# Nanobody substitutions against a Clostridiales 5'-nucleotidase

Target, the 5'-nucleotidase of a Clostridiales bacterium: MKILICNDDGIFSEGLKTLAKFLSKENDVFVMAPDGNRSAYSHSMSFFKKLELKKIEQDKNYVSYSLSGTPADCVRFGTEFFKDIKFDLIVSGVNIGSNAGTDTLYSGTVSACFEACILSIPSIALSCVTDKNCEIDYKSLYKNLSKVFPDLVNNVSKNYVLNVNFPNKECEKKVKYCKLGVQLYSDRYILNDDGTYMLVGDILKNDKNDEDCDVEWLRKG

Starting nanobody, numbered sequentially along the chain: QVQLVESGGGLVQTGGSLRLSCAASGRTDRIYEMGWFRQAPGKEREFVSSIFGRDGYTFYANSVKGRFTISRDNAKNTVYLQMNSLKAEDTAVYYCAAQVIDYIDEDYVRLEEYWGQGTQVTVSS

Predicted structure:
């Protein structure tokens, strides 16, 4: 597959590098990410804003560029900057800290994937829970990616975003998809007056009778 | 390195229609996005519509959605704005704009913007 990778945490994030290293083993990987950490805006686009792009040497197995824009700008610009590439998948992450519940509407990690929906490209948003020191075990993250990613690819759609939250340790169990009614969003978009888009969705509460499970998004296809 | 020439402006009555054209010349192979902005007297320039990408994704300001249609002829490097059901508040100078990928050096790239001179649209009651 040809995969565009972006994030909210910026081009130098270790979560981004871990993801790019993993995916580049069997895929054609292209990275475009913000030149700095962006605040938790849900979805933002830069119409006719001056954007600056710089090539960053990170790894021999994939190309990397920083962009002076939002995560959504990275998706929009990245899909046209790589002139002869038609991307099969957009992957945003891996974000430091989980994105769950109503916070997903305001996440830069998820907003990049909402831009992918506008462009009719399947997308996955990836986040990892931090420990008490706000740190991630990147070896465990890499292993969890290898266990989970094939199943995620089988469930992607251009009509919704898969929002995935990893535990901060090697998971011994398969990926848990939450029961219907944990968290859903609608496939409805609202165009704002400034030419930006906002995804409008319903959030369903977790059933307290379920076993301990991570909140995961599956959009009706 | 890109030149934009607008045409099709003029005077029209409320409810009428106009079609604006914007022809691009020069280094057009690197155009990322083209679109239309407008500026009424005493107001700031505002976004109207754009078309971007090789698949031609279109965007509209809410004030013109359903009334205006942007389109593109890639063979002519020309973007059109079909304006229907015109209102007095549509009176403005309409500017064509393009964003172009500019390769500064092997490691540094920038989006540059180019603007046309503008074409006057006047909607009389």

None of these binders was made or assayed; all structures and binding effects are computed predictions.

## R54W

R54W, in CDR2, was predicted to bind more weakly than the starting baseline. The binder's Arg54 had formed a salt bridge with target Glu80 and hydrogen bonds to the backbone of Thr79 and Lys83. Tryptophan cannot reproduce that charged network, a likely cause of the loss, although the variant could not be placed reliably.

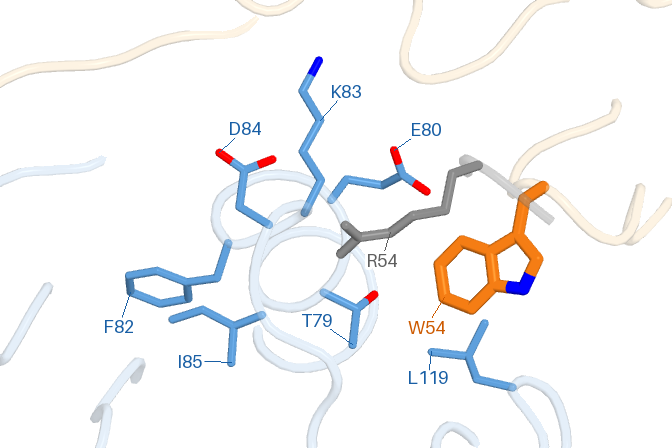
R54W near target Thr79, Glu80 and Lys83, with the old side chain gray, the new one orange and target residues blue. Here and below, any dashes link polar atoms that lie close in one sampled model; the description keeps to bonds found in a majority of the models.

## E33W + F52D

The E33W + F52D variant was also predicted to bind more weakly, and its position was uncertain. In CDR1, Glu33 had paired with target Arg76 and touched Phe48; in CDR2, Phe52 had rested against target Arg76, Glu80 and Leu119. Either the lost salt bridge or the lost aromatic surface could have contributed.

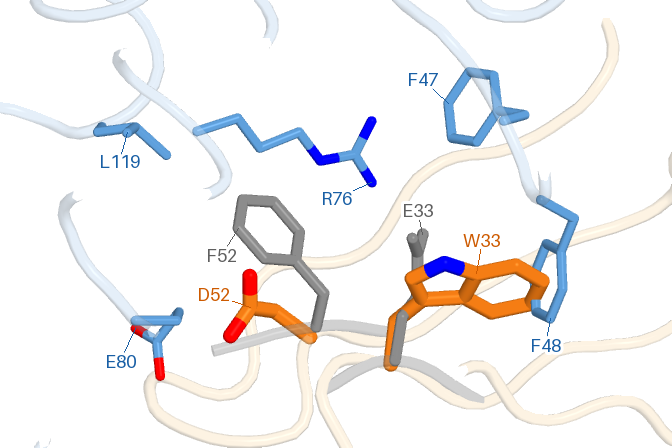
E33W + F52D laid onto the earlier pose, with target Phe48, Arg76, Glu80 and Leu119.

## S50A + Y57W

S50A + Y57W, both in CDR2, left predicted binding about the same. Position 50 only grazed the target with either residue. Trp57 covered target Ile118, Leu119 and Ser120 but lacked the tyrosine's hydrogen bond to the Leu119 backbone, and binder Ile101 lost touch with target Phe81. Gains and losses may have cancelled.

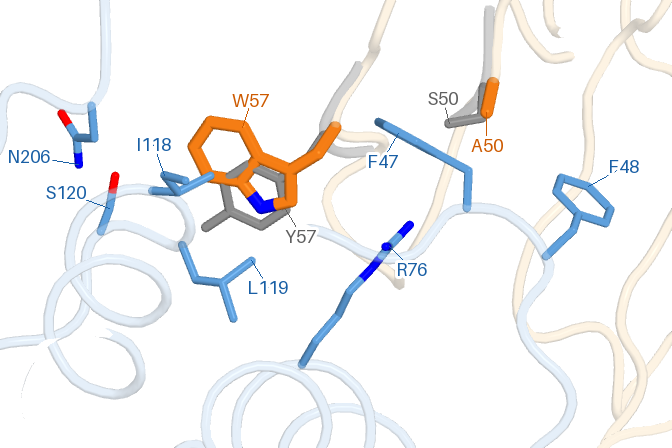
S50A + Y57W with target Phe47, Phe48, Ile118, Leu119 and Ser120.

## Y32F + D107R

With Y32F + D107R, the nanobody was predicted to bind more weakly. Tyr32 of CDR1 had lain against target Phe77 and Glu80, while Asp107 of CDR3 had paired backbone to backbone with target Lys55. An arginine might be repelled by that lysine, but no dependable model emerged, and neither substitution was tried alone.

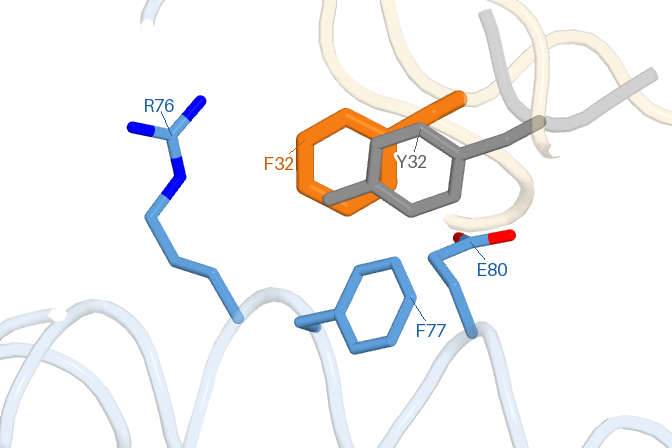
Y32F beside target Arg76, Phe77 and Glu80.

## Y57H

Y57H made little difference to predicted binding. Histidine preserved the contact with target Leu119 and hydrogen-bonded to the backbone of Ile118 instead of Leu119. One polar ring apparently stood in for another, and the baseline remained.

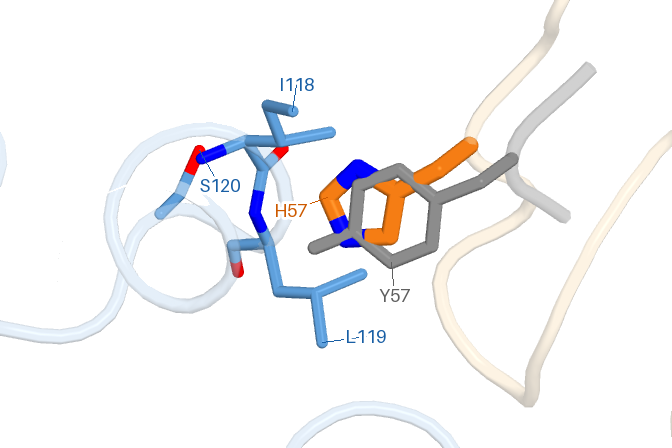
Y57H beside target Ile118, Leu119 and Ser120.

## E106T + R110F

E106T + R110F, both in CDR3, was predicted to bind far more weakly, with no trustworthy placement. Glu106 had only brushed target Lys55, and Arg110 had lain along target Glu52. Both substitutions removed a charge complementary to the neighboring target strand, though such modest contacts did not fully explain so large a loss.

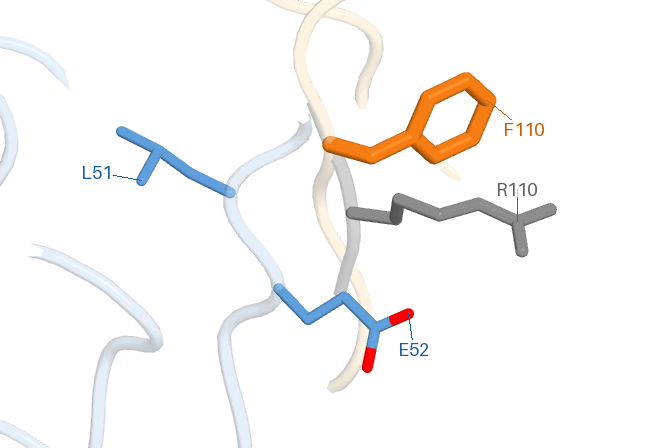
R110F beside target Leu51 and Glu52.

## F52T

F52T was predicted to bind more weakly, and its docking was unresolved. Threonine is probably too small to span target Arg76, Glu80 and Leu119 as the phenyl ring had. This isolated substitution suggested that losing Phe52 had also hurt the earlier variant containing F52D.

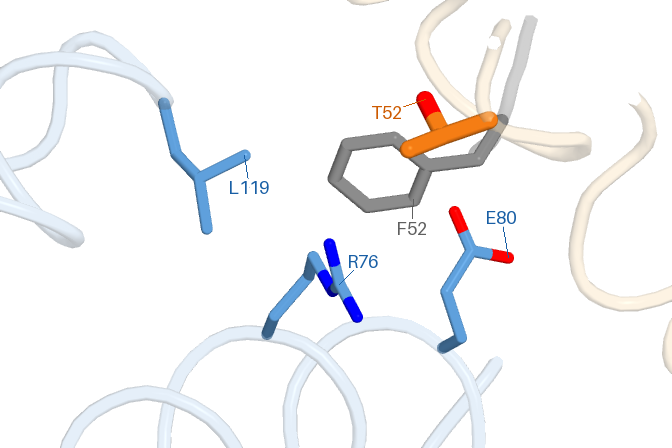
F52T with target Arg76, Glu80 and Leu119.

## E33R + E113S

E33R + E113S was predicted to bind more tightly and became the baseline. Glu33's salt bridge with target Arg76 gave way to Arg33 hydrogen-bonding to target Ser46 and lying against Phe47. In CDR3, Glu113 had skimmed target Phe48, whereas Ser113 hydrogen-bonded to the target's Phe47 backbone.

The nanobody shifted, and its Asp55 took over the pairing with Arg76. The gain came despite binder Arg110 approaching the like-charged target Lys50, Phe52 leaving target Glu80, and Arg54 and Tyr57 losing hydrogen bonds involving backbone atoms. Neither substitution could be credited alone.

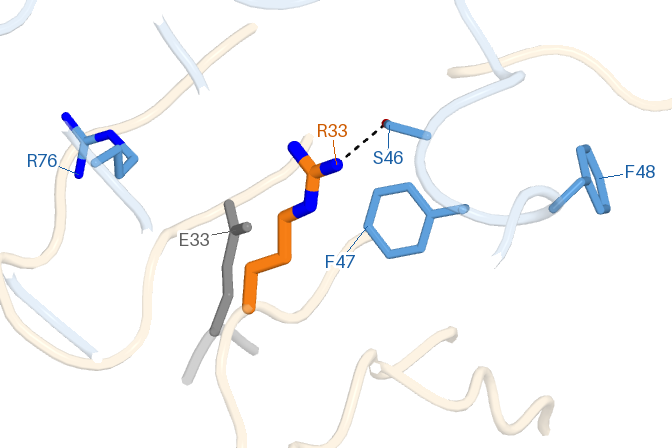
E33R with target Ser46, Phe47, Phe48 and Arg76.

## Y57S + E112D

For Y57S + E112D, predicted binding was essentially unchanged. Ser57 gave up most of the tyrosine's contact with target Ile118, and the shorter Asp112 in CDR3 lost the glutamate's salt bridge to target Lys50. New contacts from binder Phe59 to Ile118 and from Arg110 to target Glu52 may have compensated.

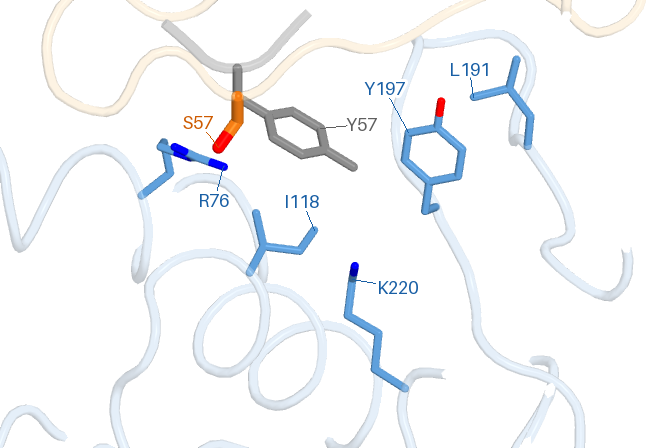
Y57S near target Arg76 and Ile118.

## D55W

D55W, in CDR2, was predicted to bind far more weakly, and the model could not settle on a binding mode. A bulky neutral ring had replaced the carboxylate paired with target Arg76. With Glu33 already gone, that salt bridge had probably become an important anchor.

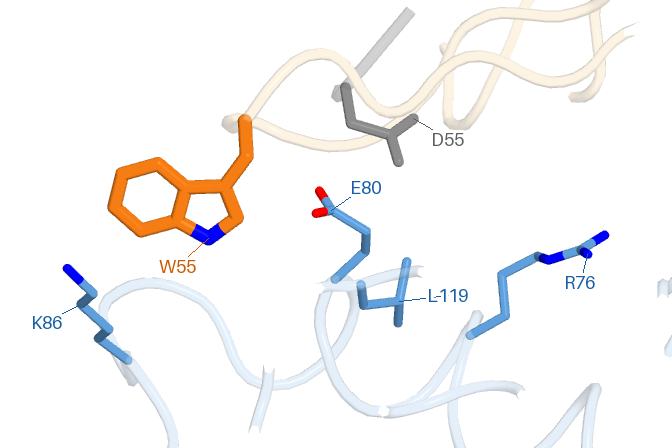
D55W near target Arg76, Glu80 and Leu119.

## I101Y + E112W

The CDR3 pair I101Y + E112W was predicted to bind much more weakly and yielded no reliable complex. Ile101 had nestled against target Phe77 and Glu80, and Glu112 had paired with target Lys50. Since that salt bridge had been expendable in Y57S + E112D, crowding by either new ring was a plausible explanation.

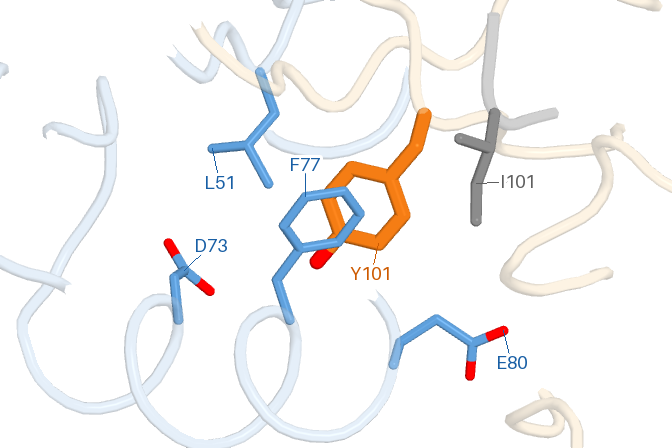
I101Y laid onto the earlier pose, with target Leu51, Phe77 and Glu80.

## G53S

G53S was predicted to bind far more tightly and was carried forward. Neither glycine nor serine made a steady target contact, so the contacts offered no explanation. Serine is less flexible and may have steadied the CDR2 loop carrying Phe52, Arg54 and Asp55.

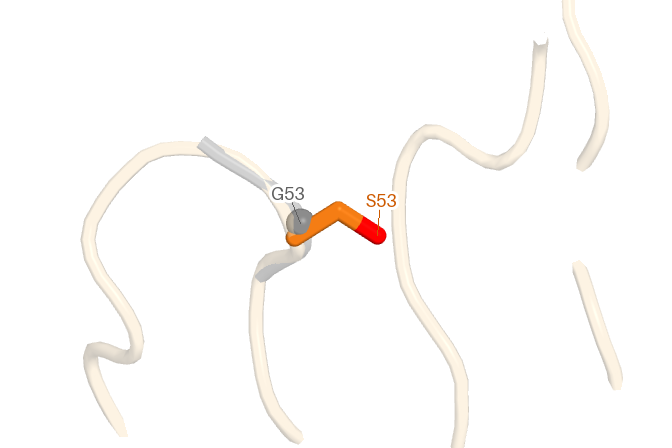
G53S, with no target residue close enough to be drawn.

## Y57T + V109R

Against the new baseline, Y57T + V109R was predicted to bind more weakly. Thr57 stayed against target Ile118 and added a hydrogen bond to Arg76. In CDR3, Arg109 retained valine's backbone pairing with target Leu53 and its contacts with Leu53 and Phe81, but brought a charge to that hydrophobic patch.

The nanobody also moved, drawing its Arg33 and Ser50 away from target Phe48. The charge or the displacement may have been costly.

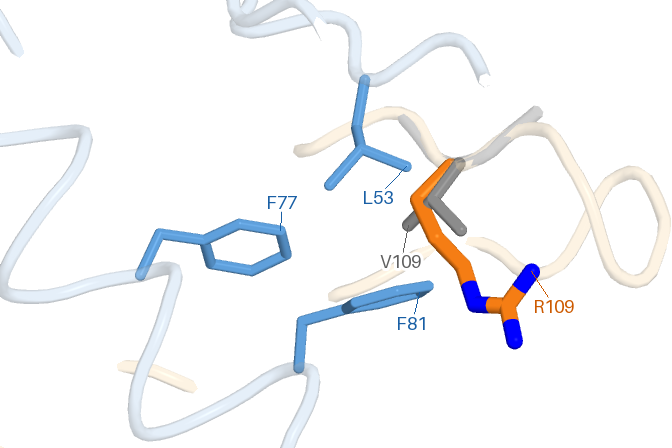
V109R with target Leu53, Phe77 and Phe81.

## Y57S

Y57S alone was predicted to bind about as tightly as the baseline. Serine made only glancing contact with target Arg76 and Ile118, and binder Phe59 again reached Ile118. Binder Arg54 lay against target Glu80 without its salt bridge. The ring at position 57 appeared dispensable here, but tyrosine was retained.

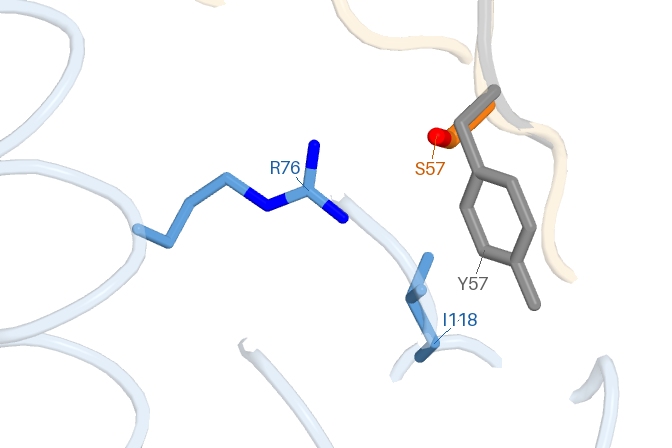
Y57S near target Arg76 and Ile118, with the old binder laid onto the new pose.

## F59L + E112D

Together, F59L + E112D were predicted to bind more tightly, giving a new baseline. Phe59 of CDR2 had touched target Phe47, whereas leucine made no lasting contact, and Asp112 again lacked the salt bridge to target Lys50. Elsewhere, binder Tyr57 gained contact with target Arg76, and Tyr103 with target Phe81. Shorter side chains may have let these neighbors settle, though neither substitution was isolated.

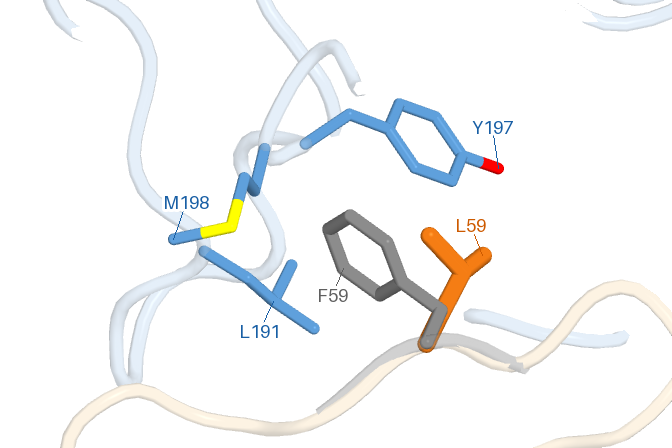
F59L near target Leu191, Tyr197 and Met198, with the old binder laid onto the new pose.

## S50D + L59F

S50D + L59F brought no clear change in predicted binding and was not kept. Ser50 had rested against target Phe48; Asp50 instead hydrogen-bonded to target His43, which the restored Phe59 also touched. As the nanobody shifted, its Arg33 left Phe48 for hydrogen bonds with target His43 and Ser46. Polar contacts seemed to offset the lost packing.

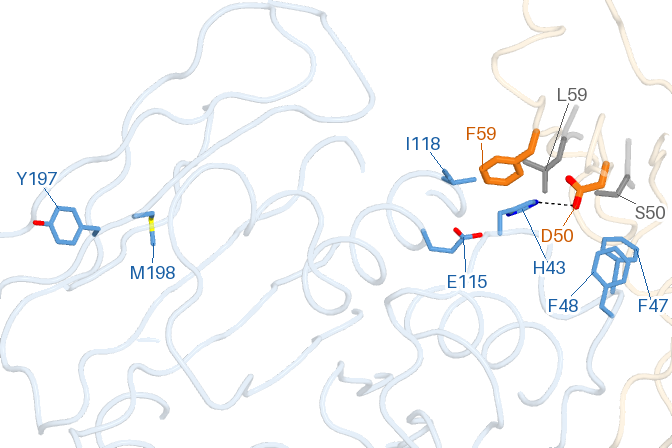
S50D + L59F with target His43, Phe47 and Phe48.

## S50D + Y57S

S50D + Y57S was predicted to bind more weakly than the baseline. Asp50 again reached target His43, while Ser57 traded the tyrosine's packing against target Arg76 and Ile118 for a hydrogen bond to Arg76. In the shifted complex, binder Arg33, Asp50 and Ala97 all lacked contact with target Phe48. Each substitution had been tolerated in another setting, so together they may have surrendered too much packing.

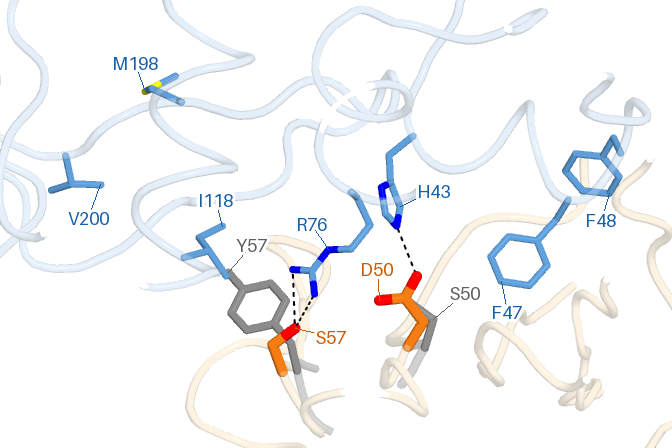
S50D + Y57S with target His43, Phe48, Arg76 and Ile118.

## The resulting design

The best design carried E33R, G53S, F59L, E112D and E113S. It was predicted to bind far more tightly than the starting nanobody, with a confidently modelled interface.

Final sequence: QVQLVESGGGLVQTGGSLRLSCAASGRTDRIYRMGWFRQAPGKEREFVSSIFSRDGYTLYANSVKGRFTISRDNAKNTVYLQMNSLKAEDTAVYYCAAQVIDYIDEDYVRLDSYWGQGTQVTVSS

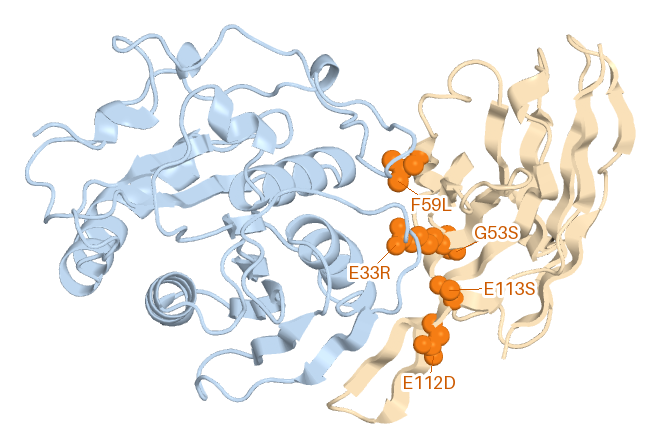
The final complex, with the target pale blue, the binder pale orange and side chains differing from the start as orange spheres.

## What the target wants from a binder

The predictions favored a CDR3 running along the target's strand, with backbone bonds from binder Asp107, Val109 and Leu111 to target Lys55, Leu53 and Leu51. Hydrophobic side chains at binder positions 101, 103, 109 and 111 covered target Phe77 and Phe81. Target Phe48 was enclosed by binder Arg33, Phe37, Ser50, Ala97 and Gln99, while Ser113 hydrogen-bonded to its backbone.

At the target helix bearing Arg76 and Glu80, the favored binder had aromatic rings at 32 and 52, arginine at 54 and an acid at 55 to pair with Arg76. Serine at 53 gave the clearest single predicted gain, without steady contact. Position 57 tolerated varied side chains, and the salt bridge from 112 was optional.

The predictions argued against tryptophan at 54 or 55 and a small side chain at 52. Less certainly, because these changes came in pairs, they disfavored larger rings at 101 and 112, arginine at 107 or 109, and removal of the charges at 106 and 110. Extra hydrogen bonds brought no predicted gain in the variants that loosened the packing around target Phe48.